Fitting a nanobody to the strands of a Sphingomonas YceI family protein

A surface made mostly of beta strands poses an awkward chemical problem. Much of its backbone is already hydrogen-bonded, so a binder has to work largely with the side chains that project from it. At this site on a YceI family protein from Sphingomonas, those side chains mixed leucine and proline with amides, threonines and charges of both signs. A binder had to cover the nonpolar groups without leaving the polar ones stranded. All structures and binding outcomes described here were computed, not measured.

The target sequence was: MRFFALAALLALAPAAAQAPMHLPTTPPGKPDPAAVTAGTYAIEPGHTQVMFALDHLGFSIFRGFLSNASGTLKLDPRNLGATKLEVTIPIDSIYTSSRELNDELIGPKFFDVQHWPNATFASTSVLLGPDGKVLLNGNLTLHGQTHPVQMTVKLHGAGKSLMGKGQSIGFDARTAINRSEYGIGGGVPLVSDQVQITIAAAFEQQ

The starting nanobody was: QVQLVETGGGLVQPGGSLRLSCTASGFTGPIEFMTWYRQAPGKQRELVAVISTKSGRTNYTDSVRGRFTISRDNTKNMVYLQMNSLKPEDTAVYYCNVADYPSWGQGTQVTVSS

This is the structural model for those sequences.
């Protein structure tokens, strides 16, 4: 009776080479406004980034991020005045280089996410600006306070979605707020009242 | 700090003209767009006109196109709104703004009344 000790050869079968995917050879996003398709779009939270920046003591700029944005965009390039954008951003998505600061920011001295877990934005008007940019107005609700804000918006790219049947659209946007108007002005003026906000917004057609 | 001061409002008859001025100061970076907004009683603030500081090109909301002209003085960070053929519907507080800056002035009242 022969017992062969089976040496467990961890011959990992080579991962089966996947058949080549039908990927484009150039980025599908085109910065051409003519490529934009009318429709209803959802925010793509994985590629939508909201960066904020403040001046710290006049020595350096401090930056952080908010993520996990959700919302809808109703867009018709032939009728920008009918644009409807609604955004919700969970404040506990906040990220900075300091974990202690992240915890402080979501606490009662600043955002107080126990009481006001979300920032919200609701568009009120849109005008096609000169130089291929869009002026977007809306109401920002943050820390239980609502104020009008104006954003400068530029198309980053539009094209066929690789994740769905419709179009993907990306925008670059800029705005600023005075945080004291939202009741989060701790440290003003040593930490700046003005907060610069830079947005990379990704949308997927529904 | 960014400060915005609007002047030139007043009472005017329908069909009349006014010229609004805005002085903008305290900016620490480039200014891309200068704008006029208006807010009528019980309504939300609406954008009226925009001018690019880079190209000098302009745009207007449809209700004022052909009647209002935005212009600027490049050397002084001043923006103007020439309002012609005024209508009662143009009655509002008028505000200037610099795009991507959060500050608002007190505005200037325009009243168009017979």

Residues are numbered sequentially along each chain, not by an antibody scheme. In the starting model, binder F33, L47 and V50 covered a nonpolar patch formed by target L127, P130 and L135. In the binder's CDR2, S52, S55 and R57 converged on target D131, while framework Y37 hydrogen-bonded to target N137 and Q150. CDR3 reached the strand around target R174. Each candidate was compared with the parent sequence, meaning the best design up to that point.

Carrying F33→T + D100→Q + Y101→R, the binder was predicted to bind far worse than the parent sequence. In CDR1, F33 had lain against target P130, K133, L135 and T152. In CDR3, D100 had formed a salt bridge with target R174 and a hydrogen bond to T152, while Y101 had only grazed A176 and Q194. The candidate shrank a nonpolar side chain and made CDR3 more positive near a target arginine. It yielded no reliable pose, and no single substitution could be blamed.

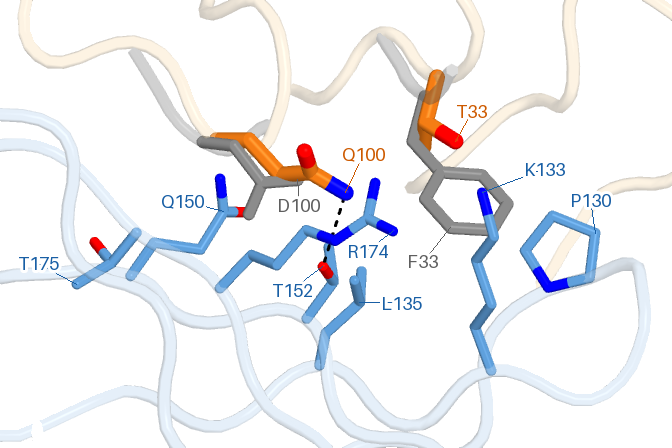
D100→Q and F33→T near target P130, L135, T152 and R174, with old side chains gray, new ones orange and target residues blue. Only one of the repeated predictions is pictured each time, with dashes for its possible hydrogen bonds; the discussion ignores those that don't recur across predictions.

After S52→R, the binder showed a large loss in predicted affinity. This CDR2 serine had rested against target P130 and hydrogen-bonded to D131. Arginine can pair with aspartate, but the complex could no longer be modelled with confidence, suggesting that the long side chain lacked room.

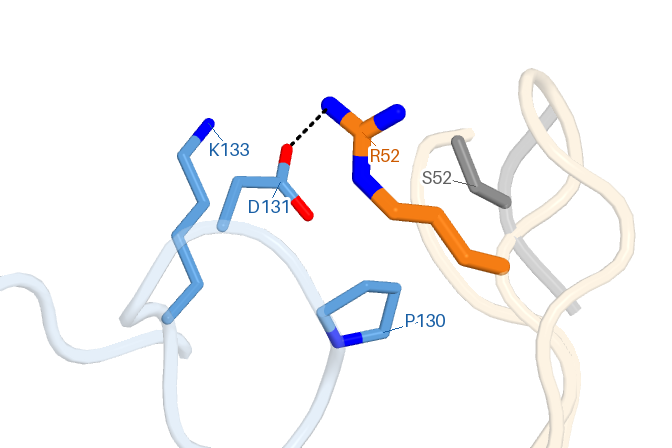
S52→R near target P130, D131 and K133.

The S52→Y variant's predicted binding fell far short of the parent sequence's, again without a dependable pose. Tyrosine kept a hydroxyl but placed it beyond a bulky ring, probably too far out to repeat serine's bond to target D131. Two chemically different large residues had now fared badly beside target P130, which pointed to size.

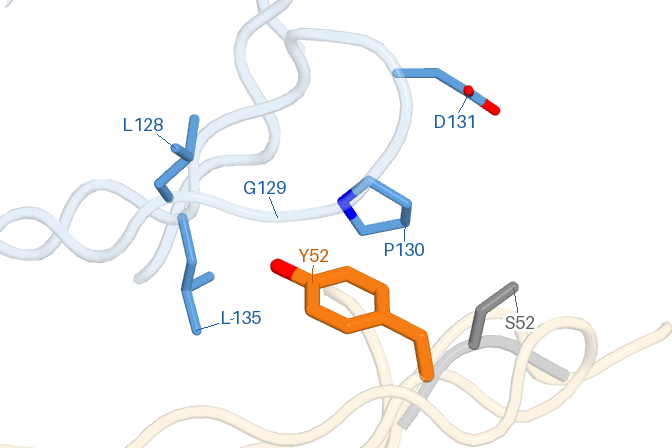
S52→Y near target L128, P130, D131 and L135.

The Y101→P variant looked like a worse binder in the predictions. This CDR3 tyrosine had made only glancing contact with target A176 and Q194, so lost contacts explained little, and the new pose was uncertain. Proline removes a backbone NH and restricts the chain, which may not have suited this point in the loop.

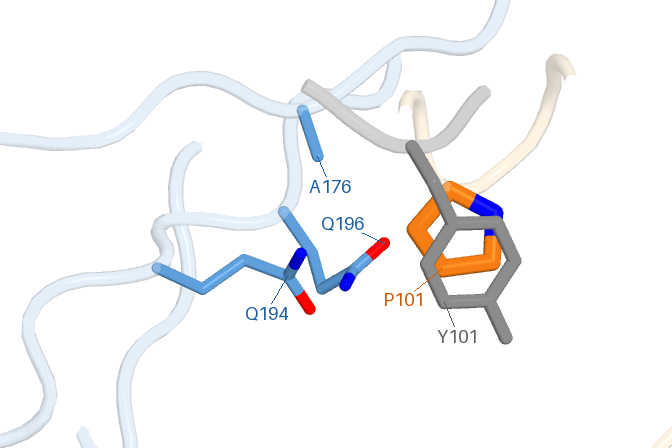
Y101→P near target A176, Q194 and Q196.

Under S55→K, predicted binding was impaired. The CDR2 serine had hydrogen-bonded to target D131, and no trustworthy pose emerged with lysine. An opposite charge was evidently not enough, perhaps because a long, flexible chain was a poor replacement for a short hydrogen-bond donor.

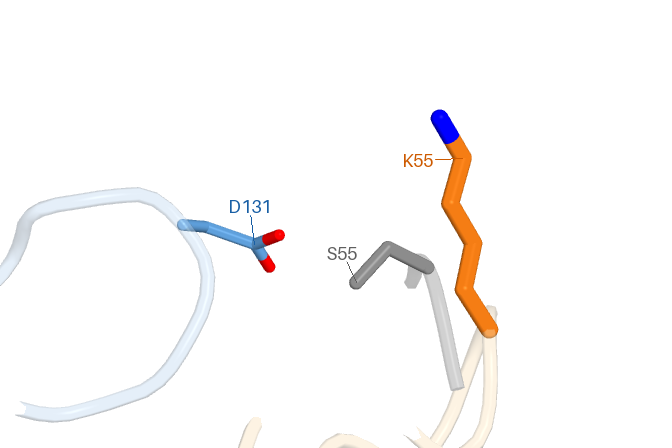
S55→K beside target D131.

Carrying N97→Q, the binder was expected to bind much like the parent sequence. At the base of CDR3, both amides merely brushed target Q150. The extra methylene bought no firmer contact, and N97 was kept.

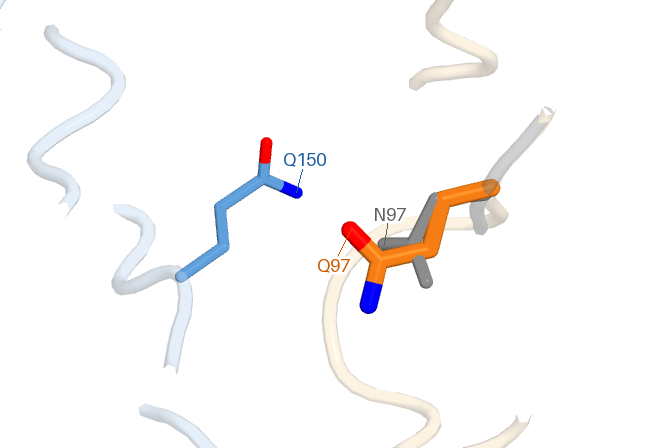
N97→Q beside target Q150.

After S52→N, predicted affinity stayed level with the parent sequence. Asparagine made only faint contact with target P130 and D131, and both binder positions 52 and 55 lost their hydrogen bonds to D131. That this cost so little suggested that modest size mattered more at position 52 than the bond itself. The serine stayed.

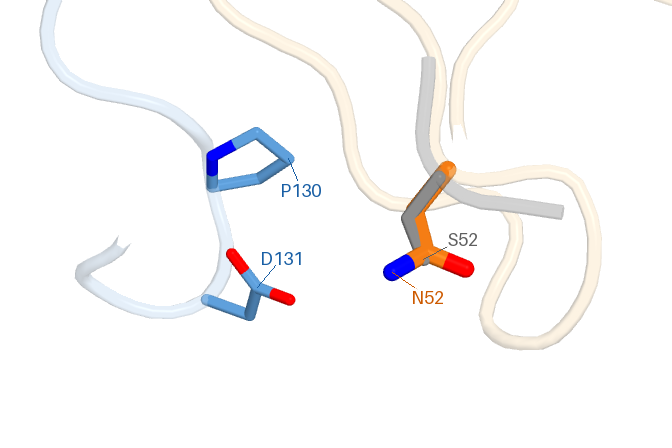
S52→N near target P130 and D131.

The S55→T variant's modelled binding paralleled that of the parent sequence. Threonine retained the hydroxyl and the hydrogen bond to target D131, and it also nestled against that residue. The added contact brought no clear gain, so the substitution was not adopted.

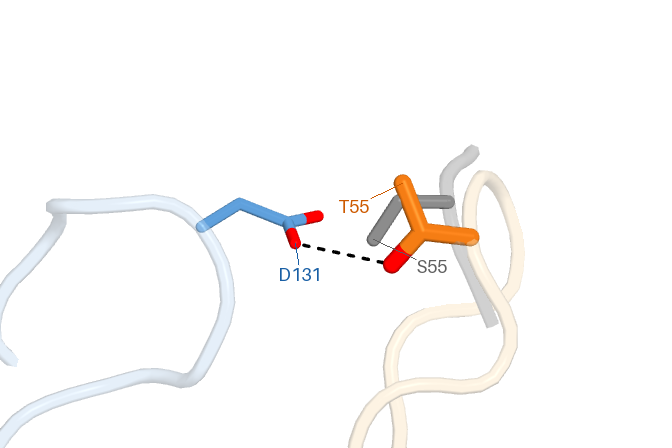
S55→T beside target D131.

The A99→P variant looked like a far better binder in the predictions. This CDR3 alanine had skimmed target Q150 and T152, and proline skimmed only T152. Elsewhere, binder W104 settled against Q150, while the hydrogen bonds from binder Y37 to Q150 and from binder D100 to T152 disappeared. These contacts hardly accounted for so large a gain; proline may instead have held CDR3 in a favorable shape. This candidate became the parent sequence.

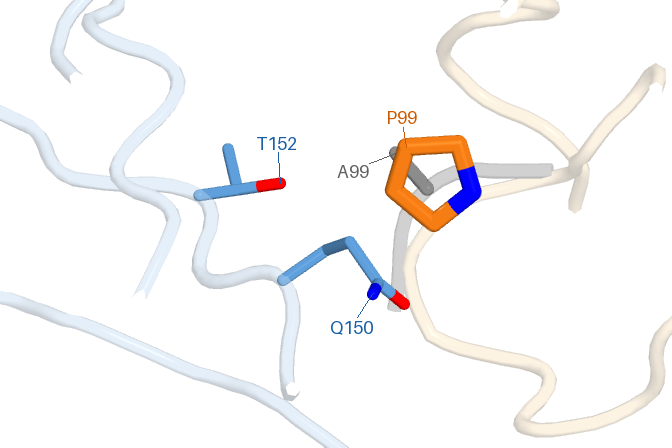
A99→P near target Q150 and T152.

Under S55→T, now tested alongside P99, predicted binding was preserved. As before, threonine kept serine's hydrogen bond to target D131 and added some packing against it. The two small hydroxyl residues appeared interchangeable, and the parent sequence stood.

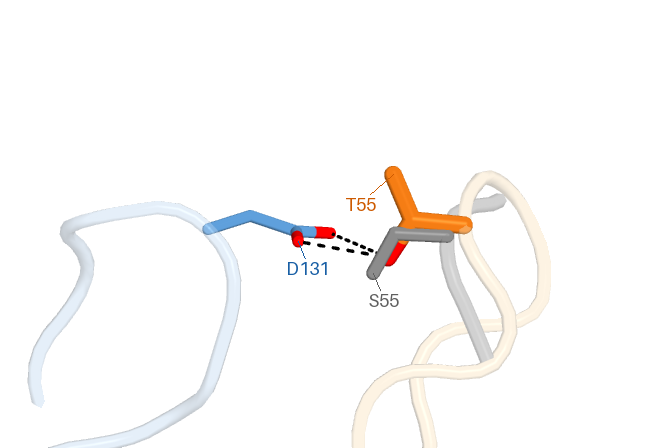
S55→T beside target D131, in the design carrying P99.

Carrying E32→Y + S52→R + P102→I, the binder was predicted to bind far worse than the parent sequence. In CDR1, E32 had formed salt bridges with target K133 and R174, which tyrosine could not reproduce. S52 had met target P130 and D131, and P102 in CDR3 had lain along A176, I177, N178 and Q194. The candidate's placement was unreliable. Since S52→R alone had already done great harm, the result said little about the other two substitutions.

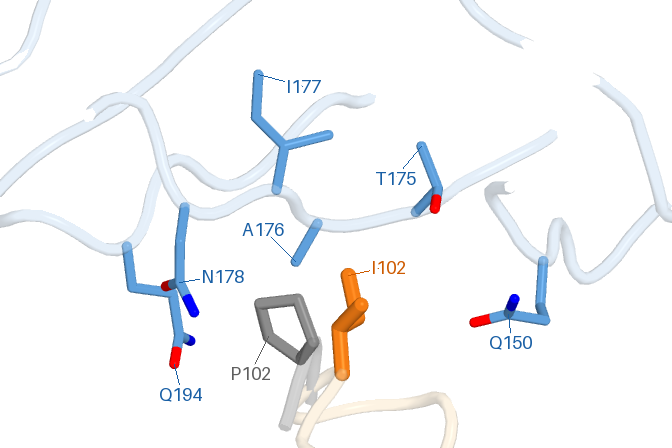
P102→I laid onto the earlier design's pose, near target A176, I177, N178 and Q194.

After D100→N, the binder showed parity with the parent sequence in predicted affinity. The neutral amide gave up the salt bridge to target R174, stayed in contact with that arginine and hydrogen-bonded to T152. The charge therefore seemed dispensable, possibly because the new bond compensated. The substitution was not carried forward.

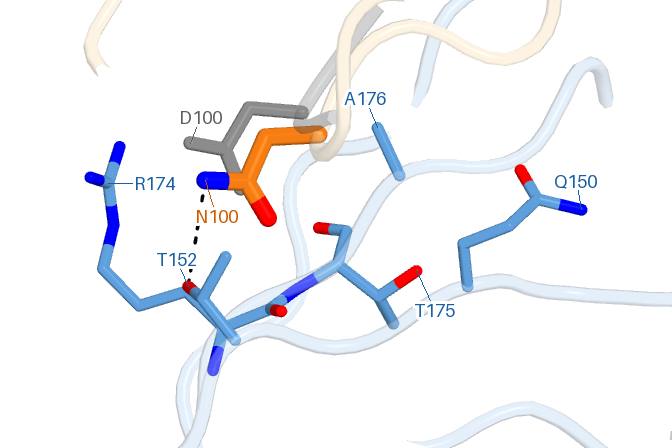
D100→N near target T152 and R174.

The V98→H variant's computed binding underperformed the parent sequence's by a wide margin. This CDR3 valine had made no consistent contact with the target. With histidine, the backbone there hydrogen-bonded to target Q150, binder Y37 regained its bond to Q150 and binder N59 met target L127, but binder W104 lost its contact with Q150. The larger, more polar side chain may have disturbed the base of the loop. New hydrogen bonds were no guarantee of a better design.

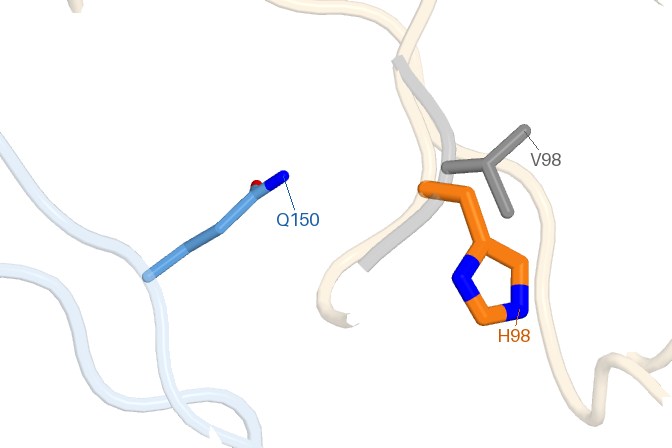
V98→H near target Q150.

The D100→P variant looked like a better binder in the predictions. Proline surrendered the salt bridge but lay against target R174 and T175. Around target Q150, binder N97 and the backbone of binder Y101 gained hydrogen bonds, while binder Y37 lost its packing. Because asparagine had removed the charge without benefit, the gain plausibly came from proline's shape and its restraint of CDR3. This became the parent sequence.

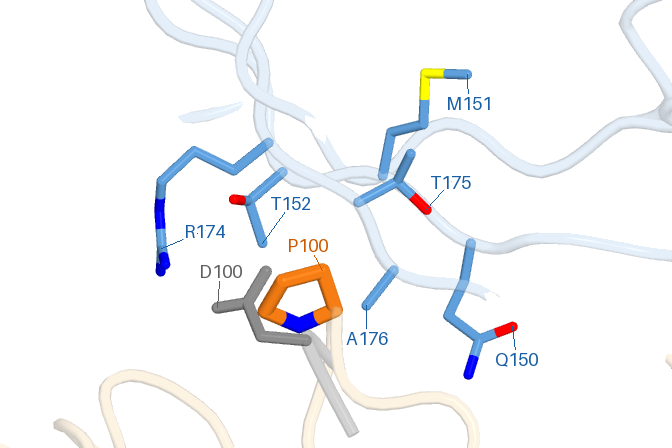
D100→P near target Q150, R174 and T175.

Under I51→T + S55→N + S103→Q, predicted binding was essentially unchanged. In CDR2, position 51 still only grazed target P130, and asparagine kept the hydrogen bond from position 55 to D131. In CDR3, glutamine lightly reached target N178 and Q194, where serine had made no lasting contact. Binder F33 also came against D131. The set was tolerated, though opposing effects could have cancelled, and none of it was kept.

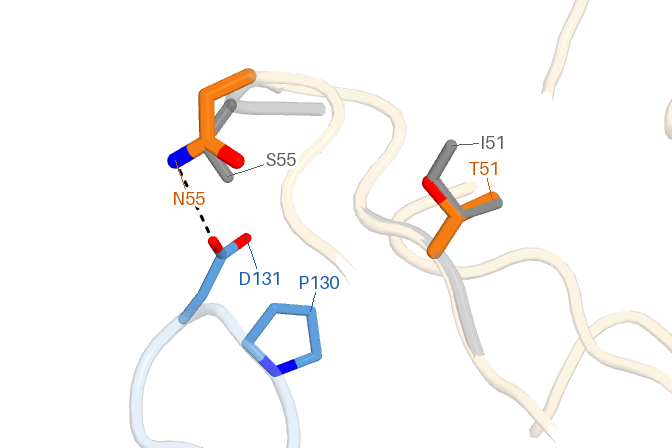
S55→N and I51→T near target P130 and D131.

Carrying F33→L + S55→T + Y101→N, the binder was predicted to bind better than the parent sequence. Leucine kept the contacts with target P130 and K133 but relinquished L135 and T152, which binder P99 now covered. The smaller side chain may have let CDR3 settle closer. T55 kept the bond to target D131, and N101 kept the backbone bond to Q150, while binder Y37 replaced N97 as Q150's other hydrogen-bond partner. S55→T alone had been neutral, so the gain probably involved one or both of the others. All three entered the parent sequence.

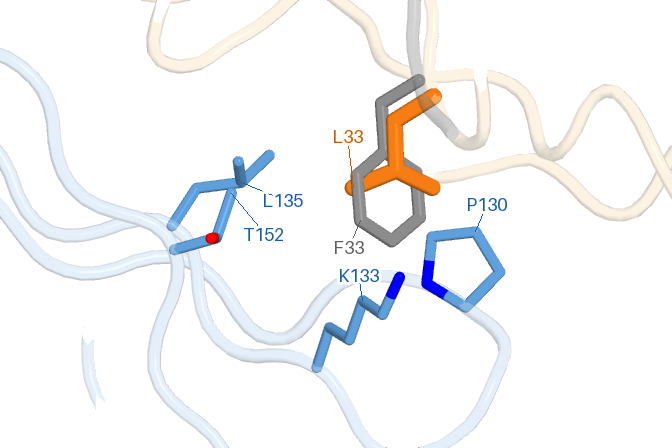
F33→L near target P130, K133, L135 and T152.

After R57→K, predicted affinity matched that of the parent sequence. This CDR2 arginine no longer formed its original salt bridge with target D131 and only brushed P130, as did lysine. Exchanging one positive side chain for another at so marginal a contact mattered little, and R57 stayed.

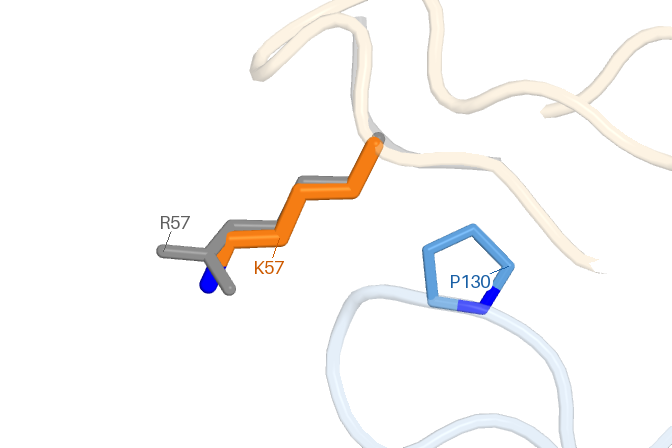
R57→K near target P130.

The best design overall carried F33→L + S55→T + A99→P + D100→P + Y101→N. It was predicted to bind far better than the starting nanobody, with a confidently modelled interface.

Its sequence was: QVQLVETGGGLVQPGGSLRLSCTASGFTGPIELMTWYRQAPGKQRELVAVISTKTGRTNYTDSVRGRFTISRDNTKNMVYLQMNSLKPEDTAVYYCNVPPNPSWGQGTQVTVSS

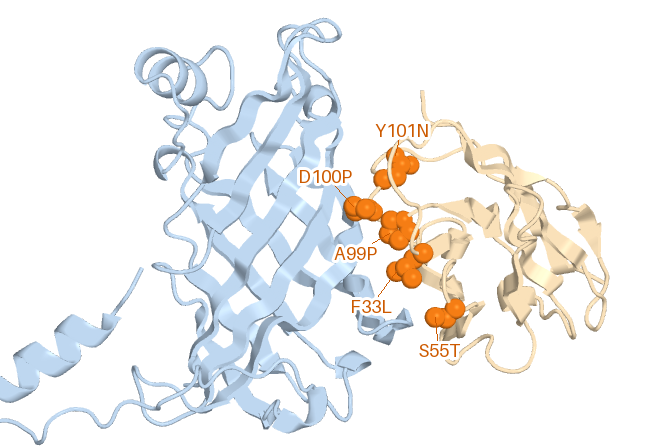
The final complex, with the target pale blue, the binder pale orange and the side chains that differ from the start as orange spheres.

For this target, the predictions favored a proline-rich CDR3 laid across the strands. Binder P99 covered target L135 and T152, P100 met R174 and T175, and the original P102 lay along A176 to N178 and Q194. Target Q150 was engaged by binder Y37, W104 and the backbone of N101, and target N178 by binder S103. Proline at 99 and at 100 gave the clearest individual gains, but proline at 101 and histidine at 98 were disfavored.

The target's L127, P130 and L135 patch was covered by aliphatic side chains at binder positions 33, 47 and 50, although leucine at 33 was never tested alone. Binder E32 paired with target K133, and binder Y37, Q44 and N59 hydrogen-bonded to target N137, N139 and the L128 backbone, respectively; these contacts were not probed individually. Beside target D131, the predictions favored small, neutral hydrogen-bonding residues: serine or asparagine at 52, and serine or threonine at 55. The choices to avoid there were arginine or tyrosine at 52 and lysine at 55, since fit appeared to count for more than an opposite charge.